A lone aspartate near the start of the target chain is the most distinctive feature of this site: an acidic, solvent-loving group beside a surface that is otherwise mostly greasy. The target is the addiction module toxin RelE from unclassified Nitrosopumilales, and the binder is a nanobody. RelE toxins are best known for cutting messenger RNA on the ribosome. Computed interface scores, not laboratory measurements, underlie every statement about binding here, and the structures are models too.

Target, RelE toxin: MKDWIPDRRPTFSKQFGNLDSKTQKRVKDAVLELLTSENPARLGEYKQDMRIFAYNIGKKYRILYNVNWNDNTIEFLRVCDHKSVYSKD

Starting nanobody: QVQLVESGGGLVRPGGSLRLSCAASGSISNVRFEGWYRQAPGKQRELVARIYMLGIILYADSVKGRFTISRDNAKNAVYLQMNSLKPEDTAVYYCNAIFRSRKRPNYWGQGTQVTVSS

Folding the sequences together gives this model.
Amino acid sequence: MKDWIPDRRPTFSKQFGNLDSKTQKRVKDAVLELLTSENPARLGEYKQDMRIFAYNIGKKYRILYNVNWNDNTIEFLRVCDHKSVYSKD
Amino acid sequence: QVQLVESGGGLVRPGGSLRLSCAASGSISNVRFEGWYRQAPGKQRELVARIYMLGIILYADSVKGRFTISRDNAKNAVYLQMNSLKPEDTAVYYCNAIFRSRKRPNYWGQGTQVTVSS
Repeated sequence: MKDWIPDRRPTFSKQFGNLDSKTQKRVKDAVLELLTSENPARLGEYKQDMRIFAYNIGKKYRILYNVNWNDNTIEFLRVCDHKSVYSKD
Repeated sequence: QVQLVESGGGLVRPGGSLRLSCAASGSISNVRFEGWYRQAPGKQRELVARIYMLGIILYADSVKGRFTISRDNAKNAVYLQMNSLKPEDTAVYYCNAIFRSRKRPNYWGQGTQVTVSS
């Protein structure tokens, strides 16, 4: 079992706080899965134009993240509606 | 330099309880406590309980329902409440912490011995 160090952008924290409690629980479950995965990059879809990974939560939400293998860190960038691709940081 | 100080270990009979504490000493207050690990003689160190962000907590299967991790940020401390202790819980328990800045090492305490024996 891997034990990644989480690092989160302020934007991620704000967006998480705006989610309802049911969605927050699903996000927490996804975050835990990512943090304990041997290869978090394989749990998401790589978005080449943004150079980030997206972990889908159902059809509505996604977690945008990067994996830093050198620092053993997962950087959580955003958690947003699948259609909300232009959120500012 | 930051030092982590574990306390609360000791000898207890099976079915008993102990409460472990871990606090940072020194002048640096940006240390983040991450969890508890244990190592029994002749075995690899194993995760016991870990606190992540957003209130996410991970317990080893062997301790679920018996152990509870908590963190007090105002006191800069982390705790492990251990109930229904078994002989298999006998180990040196270590707390673990990291700095909340980029590219810094993990910190480990010296450990506290927990012995569960009749």

Residues are numbered sequentially along each chain as shown. The aspartate is target Asp3. In the starting model, binder Arg50 forms a salt bridge with it, while Tyr37 and Tyr52 hydrogen-bond to it. Beyond lies a hydrophobic surface built from target Pro6, Phe12, Phe16, Val31, Leu32, Leu35 and Phe76, edged by the basic residues Arg8 and Lys28. Binder CDR2 covers most of it: Met53 reaches Pro6, Arg8, Phe12, Val31 and Phe76, Leu54 lies on Phe16 and Lys28, and Ile56 contacts Lys28, Val31 and Leu32. Leu58 touches Met1, and Ile98 of CDR3 touches Ile5.

Each mutant is built on the parent sequence, meaning the best-ranked design so far, and replaces it only if it ranks better.

## Mutant 1: R50F, L54R, I56L

All three mutations, R50F, L54R and I56L, fall in CDR2. The mutant ranks far worse than the parent sequence, which is retained. In the parent, Arg50 pairs with target Asp3, Leu54 covers Phe16 and Lys28, and Ile56 sits against Lys28, Val31 and Leu32. The model finds no placement of the mutant that it trusts, so no new contacts can be described. One likely factor is charge: R50F removes the partner of Asp3, and L54R brings a positive group towards Lys28. The three effects cannot be separated.

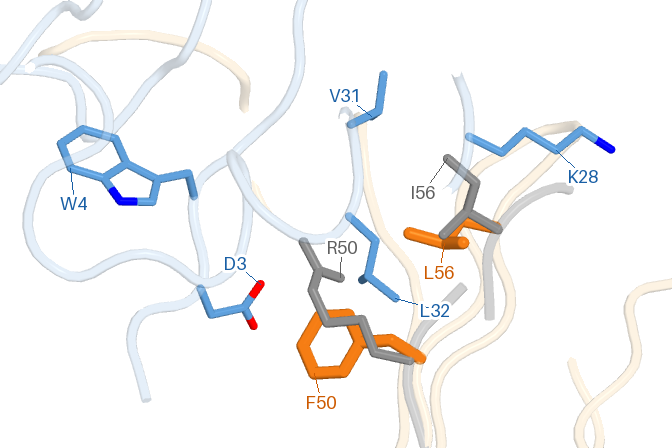
Close-up of R50F and I56L laid onto the parent's pose, with the old side chains gray, the new ones orange and target residues including Asp3, Lys28, Val31 and Leu32 blue. Dashes in these pictures mark polar contacts in a single prediction; the text counts only contacts that most of the models share.

## Mutant 2: F33Y, M53F, I57L

F33Y lies in CDR1; M53F and I57L lie in CDR2. Together they outperform the parent sequence in silico, and this mutant becomes the new parent. Phe33 has no lasting contact with the target, whereas Tyr33 hydrogen-bonds to Asp3. Phe53 keeps all the contacts of Met53, with Pro6, Arg8, Phe12, Val31 and Phe76. Leu57 only grazes Leu32. Nearby, binder Arg32 gains contacts with Ile5 and Pro6 and a salt bridge with Asp7, while Tyr52 loses its hydrogen bond to Asp3. An aromatic ring probably suits the greasy pocket around residue 53, but the gain belongs to the set.

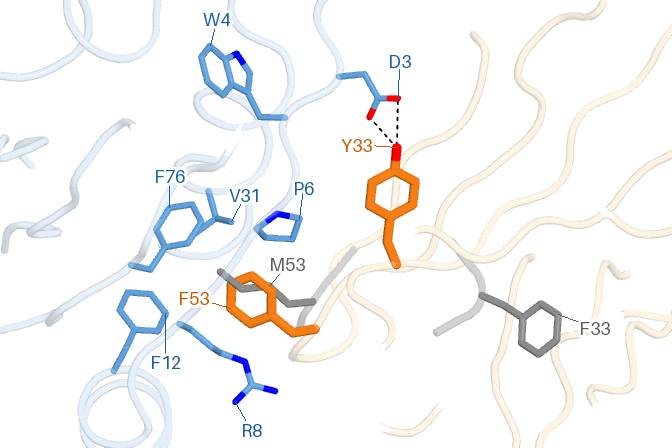
Close-up of F33Y and M53F, with target residues including Asp3, Pro6, Phe12, Val31 and Phe76.

## Mutant 3: R32K, F53V, F99L

This mutant combines R32K in CDR1, F53V in CDR2 and F99L in CDR3. Its predicted effect is strongly negative, and the parent sequence stands. Arg32 contacts Ile5 and Pro6, hydrogen-bonds to the backbone of Pro6 and pairs with Asp7; Lys32 keeps only the contact with Ile5. Val53 reaches Arg8 alone, having lost Pro6, Phe12, Val31 and Phe76. Position 99 gives up a marginal contact with Ile5, and Ile98 leaves that residue too. Valine is probably too small to fill the space of Phe53, though the other two changes may also contribute.

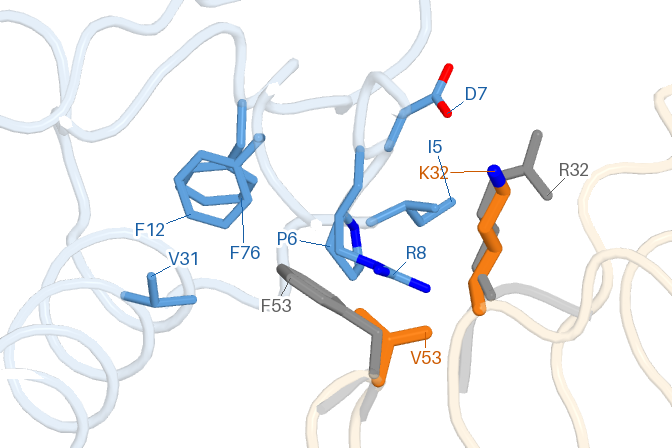
Close-up of R32K and F53V, with target residues including Pro6, Asp7, Arg8, Phe12 and Phe76.

## Mutant 4: Y52W

The single mutation Y52W exchanges one CDR2 aromatic for a larger one. The mutant ranks far worse, so the parent sequence is kept. Tyr52 rests on Pro6, Leu32 and Leu35, and Trp52 holds Pro6 and Leu35 but not Leu32. Around it, Arg32 loses its packing on Ile5 and Pro6, and Tyr33 loses its hydrogen bond to Asp3, while Tyr37 gains one to the same aspartate. The bulk of tryptophan may displace these neighbors.

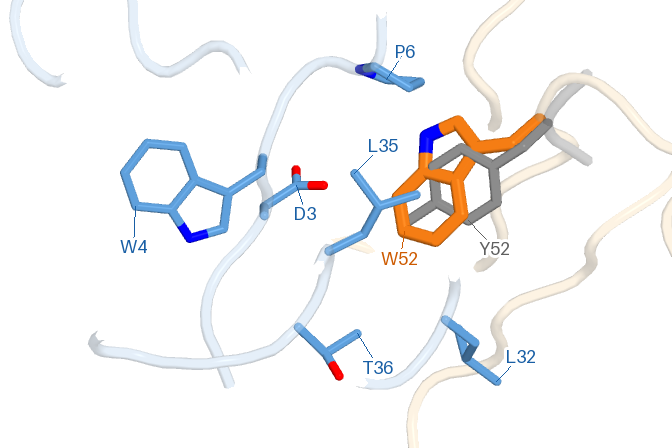
Close-up of Y52W, with target residues including Asp3, Pro6, Leu32 and Leu35.

## Mutant 5: F53K, L54G, I56L

F53K, L54G and I56L alter three nearby CDR2 residues. In silico the mutant underperforms by a wide margin, and the parent sequence does not change. Before mutation, Phe53 fills the pocket of Pro6, Arg8, Phe12, Val31 and Phe76, Leu54 covers Phe12 and Phe16, and Ile56 contacts Lys28, Val31 and Leu32. Afterwards the predicted binding arrangement is too uncertain to read. A charged lysine is presumably a poor match for the greasy pocket, and glycine has no side chain to offer the helix, but neither effect is isolated.

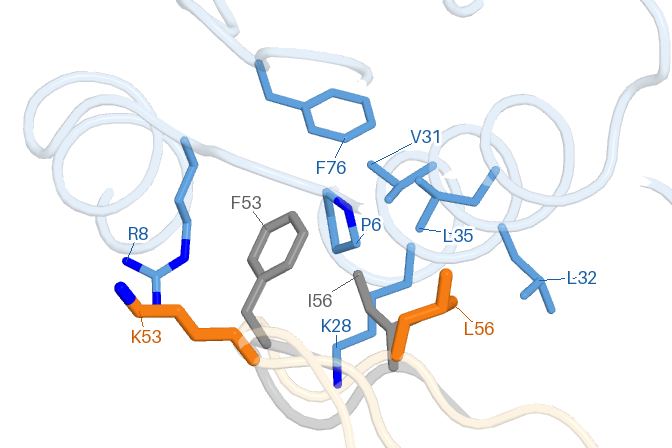
Close-up of F53K and I56L laid onto the parent's pose, with target residues including Pro6, Arg8, Lys28, Val31 and Phe76.

## Mutant 6: L54F

L54F is a lone change in CDR2, from an aliphatic side chain to an aromatic one. It ranks better than the parent sequence and takes its place. Leu54 touches target Phe12 and Phe16; Phe54 holds both and adds Arg8 and Ser13, while its backbone hydrogen-bonds to Lys28. The larger, flat ring likely covers more of this helical surface.

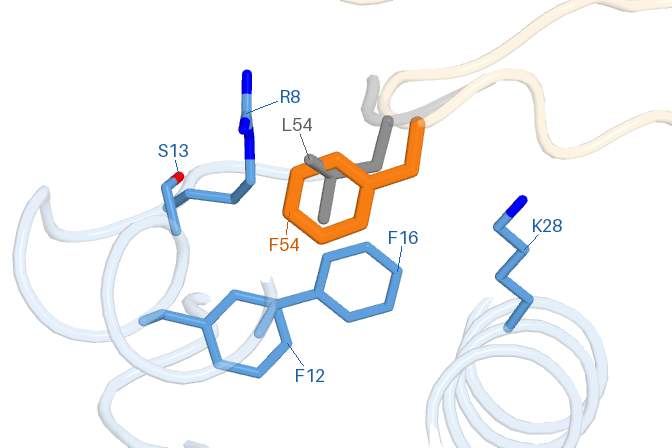
Close-up of L54F, with target residues Arg8, Phe12, Ser13, Phe16 and Lys28.

## Mutant 7: F54L, R100K, P105V

Here F54L in CDR2 is joined by R100K and P105V in CDR3. The predicted effect is close to neutral, and the parent sequence remains. Leu54 keeps Phe16 and the backbone hydrogen bond to Lys28 but loses Arg8, Phe12 and Ser13. Lys100 exchanges a salt bridge with Asp7 for one with Asp71, and also contacts Ile5. Arg104 gains a salt bridge with Asp3 and packing on Ile5, whereas position 105 has no lasting contact either way. Gains in CDR3 may offset the smaller side chain at 54.

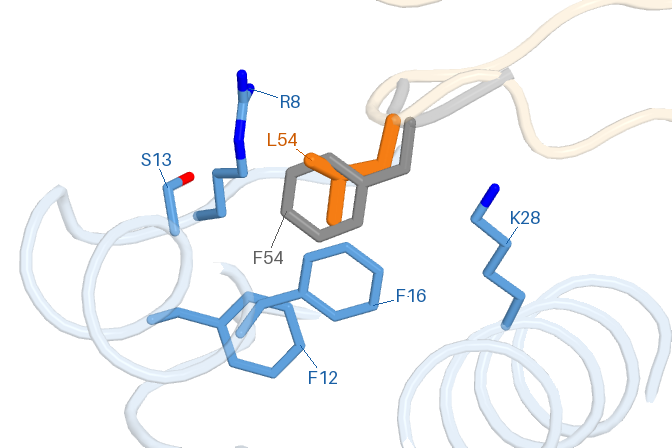
Close-up of F54L, with target residues Arg8, Phe12, Ser13, Phe16 and Lys28.

## Mutant 8: R100K, R104I, P105I

R100K, R104I and P105I all fall in CDR3. This mutant outperforms the parent sequence in silico and is carried forward as the new parent. Arg100 pairs with Asp7 alone; Lys100 pairs with both Asp7 and Asp71 and rests on Thr73. Arg104 has no steady partner, but Ile104 contacts Ile5 and Asp71. Position 105 stays out of contact. A hydrophobic residue at 104 plausibly suits the neighborhood of Ile5, although the three mutations are not tested separately.

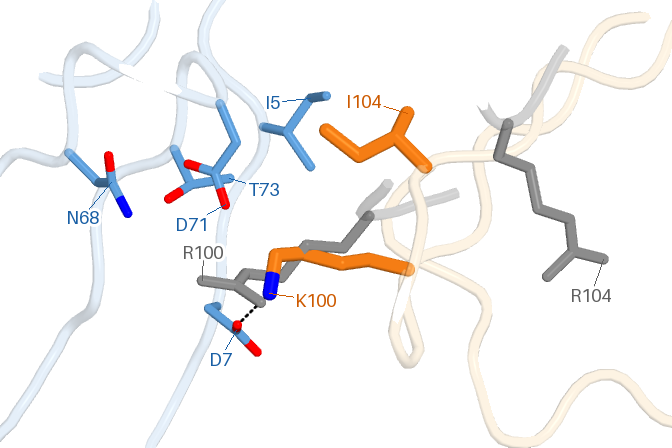
Close-up of R100K and R104I, with target residues including Ile5, Asp7, Asp71 and Thr73.

## Mutant 9: R50H, Y52N, F53H

Three CDR2 residues change at once through R50H, Y52N and F53H. The mutant ranks far worse, leaving the parent sequence in place. What is at stake is the Arg50 salt bridge with Asp3, the Tyr52 contacts with Pro6, Leu32 and Leu35, and the Phe53 pocket. No reliable pose emerges for the mutant. Asparagine and histidine are more polar than the aromatics they replace, which probably counts against them on a hydrophobic surface.

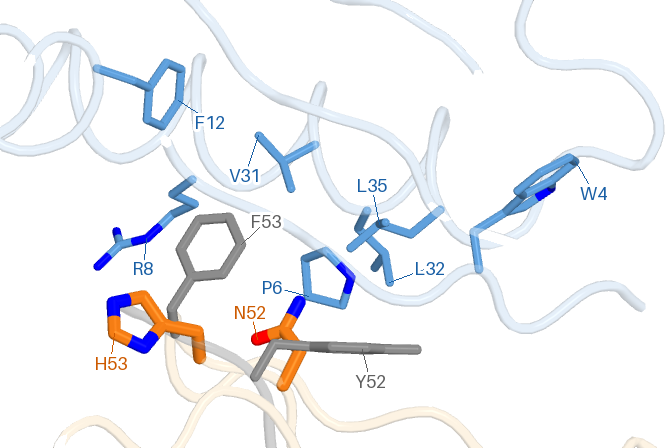
Close-up of Y52N and F53H, with target residues including Pro6, Phe12, Val31, Leu32 and Leu35.

## Mutant 10: R50V, I56V, L57G

R50V, I56V and L57G each shorten a CDR2 side chain. Together they underperform in silico, and the parent sequence is unchanged. Val50 has no steady contact, so the salt bridge with Asp3 is gone. Val56 retains Lys28 and Leu32 but not Val31, and position 57 grazes Leu32 as before. Elsewhere, Arg32 loses its hydrogen bond to the Pro6 backbone, and Lys100 gains Ile5. The unpaired charge on Asp3 is a plausible cost, though not the only candidate.

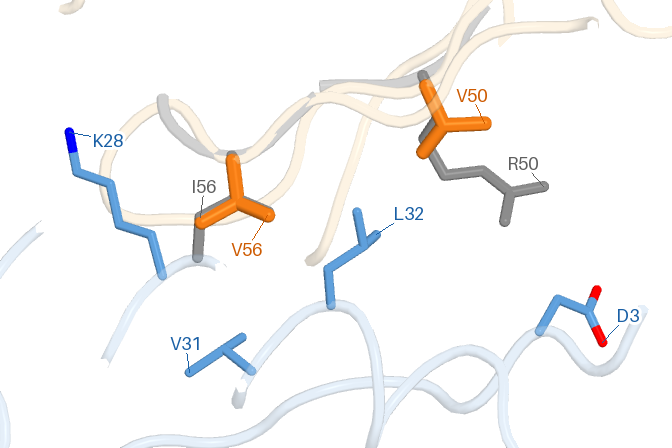
Close-up of R50V and I56V, with target residues Asp3, Lys28, Val31 and Leu32.

## Mutant 11: F54I

F54I replaces the CDR2 phenylalanine with a branched aliphatic residue. Alone, it has a negative predicted effect, and the parent sequence is retained. Phe54 covers Arg8, Phe12, Ser13 and Phe16, with a backbone hydrogen bond to Lys28. Ile54 keeps only Phe16. The smaller side chain, lacking a ring, probably cannot span the same surface.

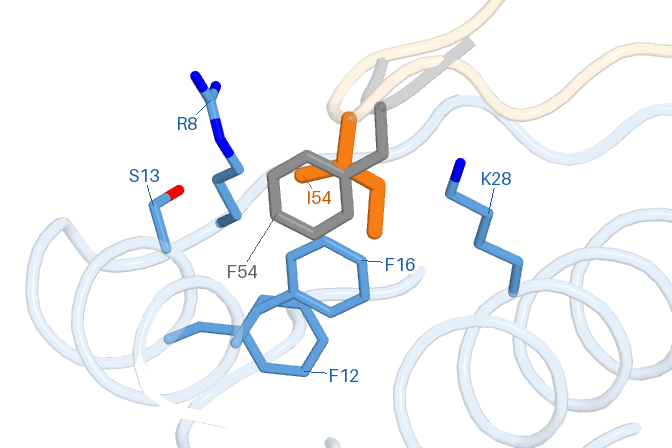
Close-up of F54I, with target residues Arg8, Phe12, Ser13, Phe16 and Lys28.

## Mutant 12: K100H

K100H is a single change in CDR3. It ranks level with the parent sequence, which therefore stays. Lys100 bridges Asp7 and Asp71 and touches Thr73, while His100 retains just a hydrogen bond to Asp7. Despite the thinner set of contacts, the ranking hardly moves; the link to Asp7 may be enough here.

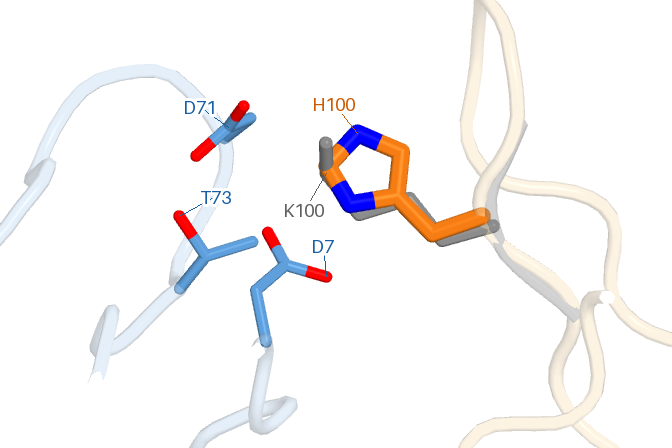
Close-up of K100H, with target residues Asp7, Asp71 and Thr73.

## Mutant 13: G55D, I98L, R102E

G55D in CDR2 is combined with I98L and R102E in CDR3. No clear predicted effect results, and the parent sequence is kept. Leu98 contacts Ile5 just as Ile98 does, as expected for two hydrophobic side chains of similar size. Positions 55 and 102 have no steady contact before or after. The one recorded loss is that of Tyr52 from Leu32.

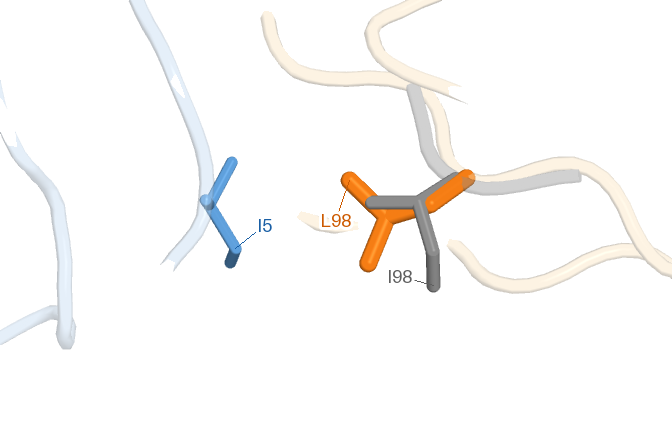
Close-up of I98L, with target residue Ile5.

## Mutant 14: Y52W, F54V, K100H

This mutant joins Y52W and F54V in CDR2 with K100H in CDR3. It ranks far worse, and the parent sequence stays. Trp52 contacts Trp4, Ile5, Pro6 and Leu35 but leaves Leu32. Val54 holds Phe16 and Lys28, including the backbone hydrogen bond, yet loses Arg8, Phe12 and Ser13. His100 touches Ile5 and Asp7. Tyr37 gains a hydrogen bond to Asp3, while Arg32 loses Ile5 and Pro6. Since Y52W was similarly unfavorable alone and K100H was neutral, tryptophan's bulk is a likely contributor; the share due to F54V is unknown.

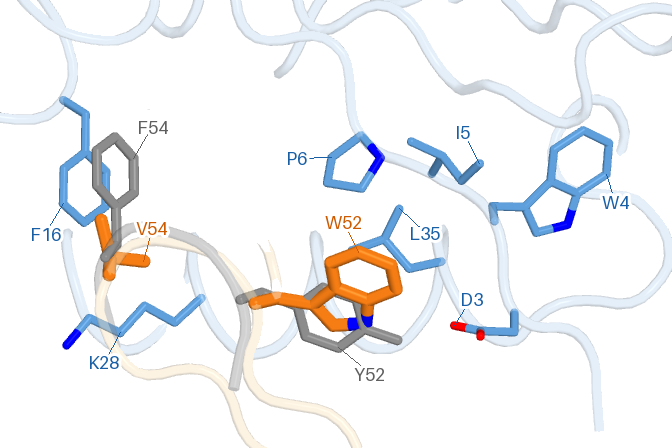
Close-up of Y52W and F54V, with target residues including Trp4, Ile5, Pro6, Phe16 and Leu35.

## Mutant 15: R50K, F53Y, F54L

R50K, F53Y and F54L are all conservative substitutions in CDR2. Even so, the mutant underperforms heavily in silico, and the parent sequence is unchanged. Lys50 preserves the salt bridge with Asp3. Tyr53 holds Pro6 and Arg8 but loses Phe12, Val31 and Phe76, and Leu54 gives up Arg8, Phe12 and Ser13. Tyr33 gains Asp3, while Leu58 leaves Thr36 and Ile104 leaves Asp71. The added hydroxyl of Tyr53 may be unwelcome in the greasy pocket, but F54L could share the blame.

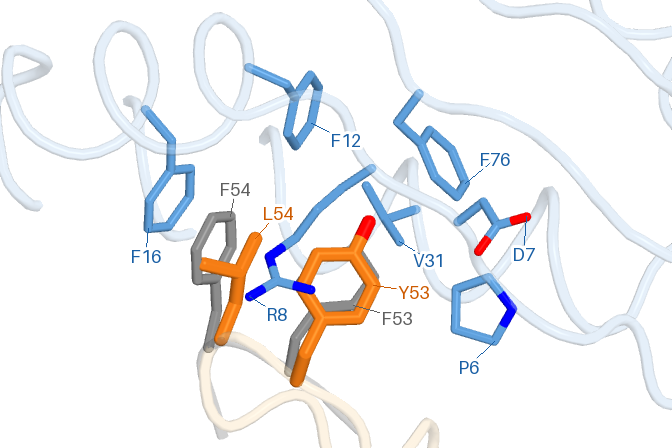
Close-up of F53Y and F54L, with target residues including Pro6, Arg8, Phe12, Phe16 and Phe76.

## Mutant 16: Y33L

Y33L removes an aromatic ring from CDR1. The mutant ranks worse, so the parent sequence remains. Tyr33 and Leu33 both lie on Ile5 and Pro6, so the direct contacts do not explain the result. Next door, however, Arg32 loses its packing on Pro6 and its hydrogen bond to that residue's backbone, while Tyr52 gains a hydrogen bond to Asp3. The tyrosine may help hold Arg32 in place.

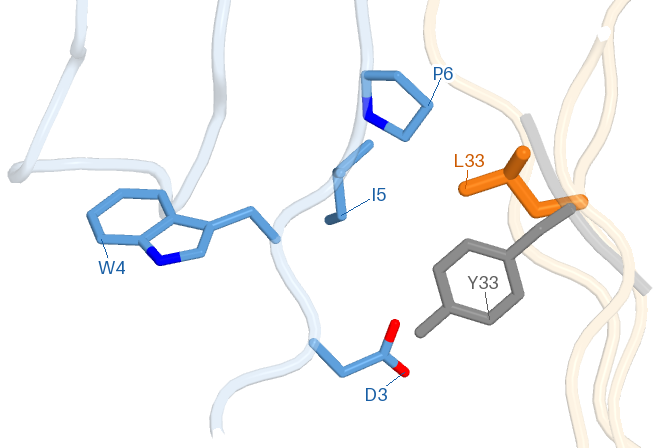
Close-up of Y33L, with target residues Asp3, Trp4, Ile5 and Pro6.

## Mutant 17: F53D, I56W, L58H

F53D, I56W and L58H again alter CDR2. The predicted effect is strongly negative, and the parent sequence is retained. Asp53 just brushes Pro6 and Arg8. Trp56 keeps Lys28 and Val31 and adds Phe16 but loses Leu32; His58 keeps Thr36 but loses Met1 and Leu32. Phe54 also shifts, trading Phe12, Ser13 and Phe16 for Pro6. Near Asp3, Tyr37 gains a hydrogen bond and Arg50 gains packing. A charged aspartate is probably ill suited to the hydrophobic pocket, even with Arg8 at its edge, though all three mutations may matter.

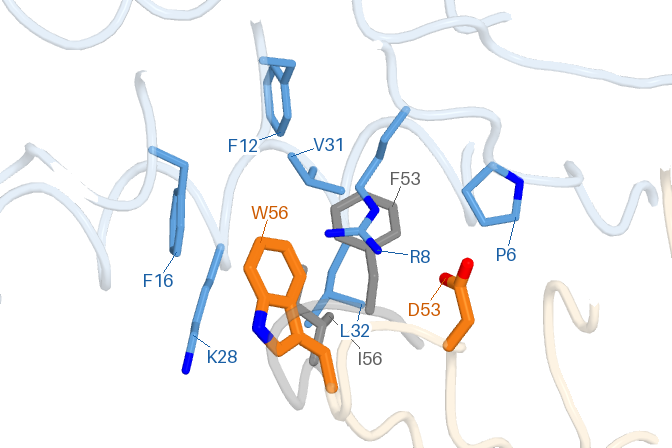
Close-up of F53D and I56W, with target residues including Pro6, Arg8, Phe12, Phe16 and Val31.

## Mutant 18: Y52Q

Y52Q places a polar, non-aromatic side chain in CDR2. It ranks worse than the parent sequence, which is kept. Gln52 still touches Pro6 and Leu35 but loses Leu32. Arg32 loses its contacts with Ile5 and Pro6, including the backbone hydrogen bond. Tyr37 gains a hydrogen bond to Asp3, and binder Leu47 gains Met1 and Asp3, without rescuing the ranking. Glutamine's polarity is a likely handicap beside leucines.

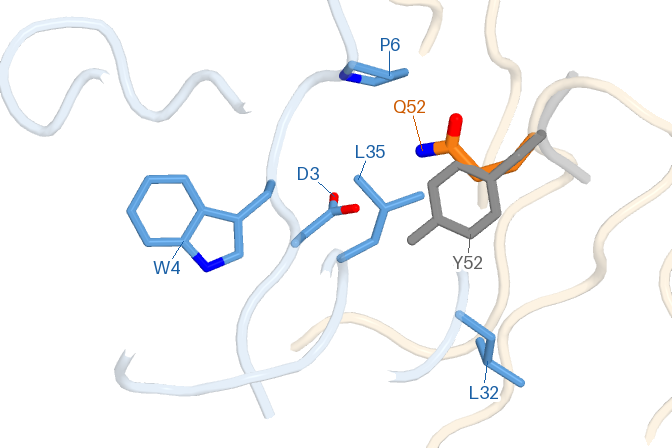
Close-up of Y52Q, with target residues including Asp3, Pro6, Leu32 and Leu35.

## Mutant 19: I56P

I56P introduces proline into CDR2. The mutant underperforms by a large margin in silico, and the parent sequence stands. Pro56 keeps Lys28 and Val31 but loses Leu32. The wider disturbance is at Phe53, which leaves Phe12, Val31 and Phe76 and gains Asp7, while Phe54 moves onto Val31 and Phe76. Proline restricts the backbone, which may be why the neighboring residues rearrange.

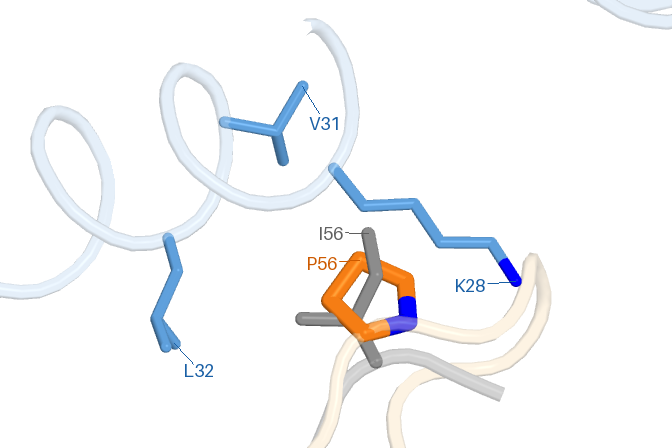
Close-up of I56P, with target residues Lys28, Val31 and Leu32.

## The final design

The best-ranked design is the parent sequence left by mutant 8. It carries F33Y, M53F, L54F, I57L, R100K, R104I and P105I, and ranks far better than the starting nanobody in silico.

Final nanobody: QVQLVESGGGLVRPGGSLRLSCAASGSISNVRYEGWYRQAPGKQRELVARIYFFGILLYADSVKGRFTISRDNAKNAVYLQMNSLKPEDTAVYYCNAIFKSRKIINYWGQGTQVTVSS

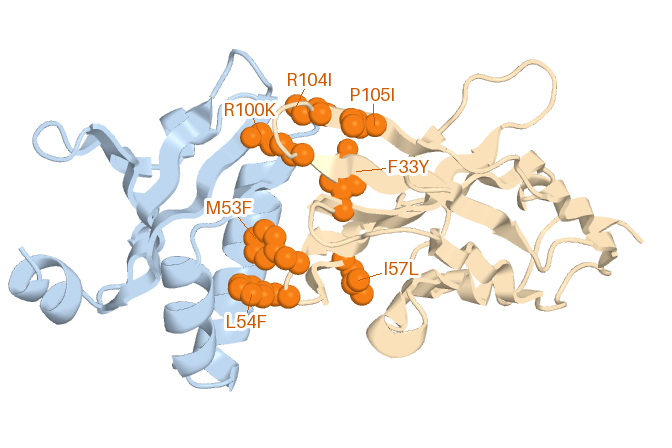
The whole final complex, target pale blue and binder pale orange, with the side chains that differ from the start shown as orange spheres.

## What this target wants from a binder

The predictions favor a hydrophobic, largely aromatic CDR2 framed by positive charge. Position 53 appears to want phenylalanine in the pocket of Pro6, Arg8, Phe12, Val31 and Phe76; valine, lysine, histidine, tyrosine and aspartate all appear in far worse mutants, though always with other mutations. At 54, phenylalanine is better supported, since it outranks both leucine and isoleucine in single changes. Position 52 favors tyrosine over tryptophan or glutamine, again in single changes. Position 56 suits isoleucine, and proline there is best avoided.

Facing the acidic residues, Arg50 pairs with Asp3 and Arg32 with Asp7. Keeping both seems prudent, although neither was tested alone, and Lys50 preserved its salt bridge in a mutant that still failed to improve. Tyr33 is favored over leucine. CDR3 looks more forgiving: lysine and histidine rank alike at 100, and leucine at 98 does no visible harm in combination. Isoleucine at 104 adds contacts, but its own contribution is unproven. Above all, the predictions advise against putting charged or strongly polar side chains into the greasy center of CDR2.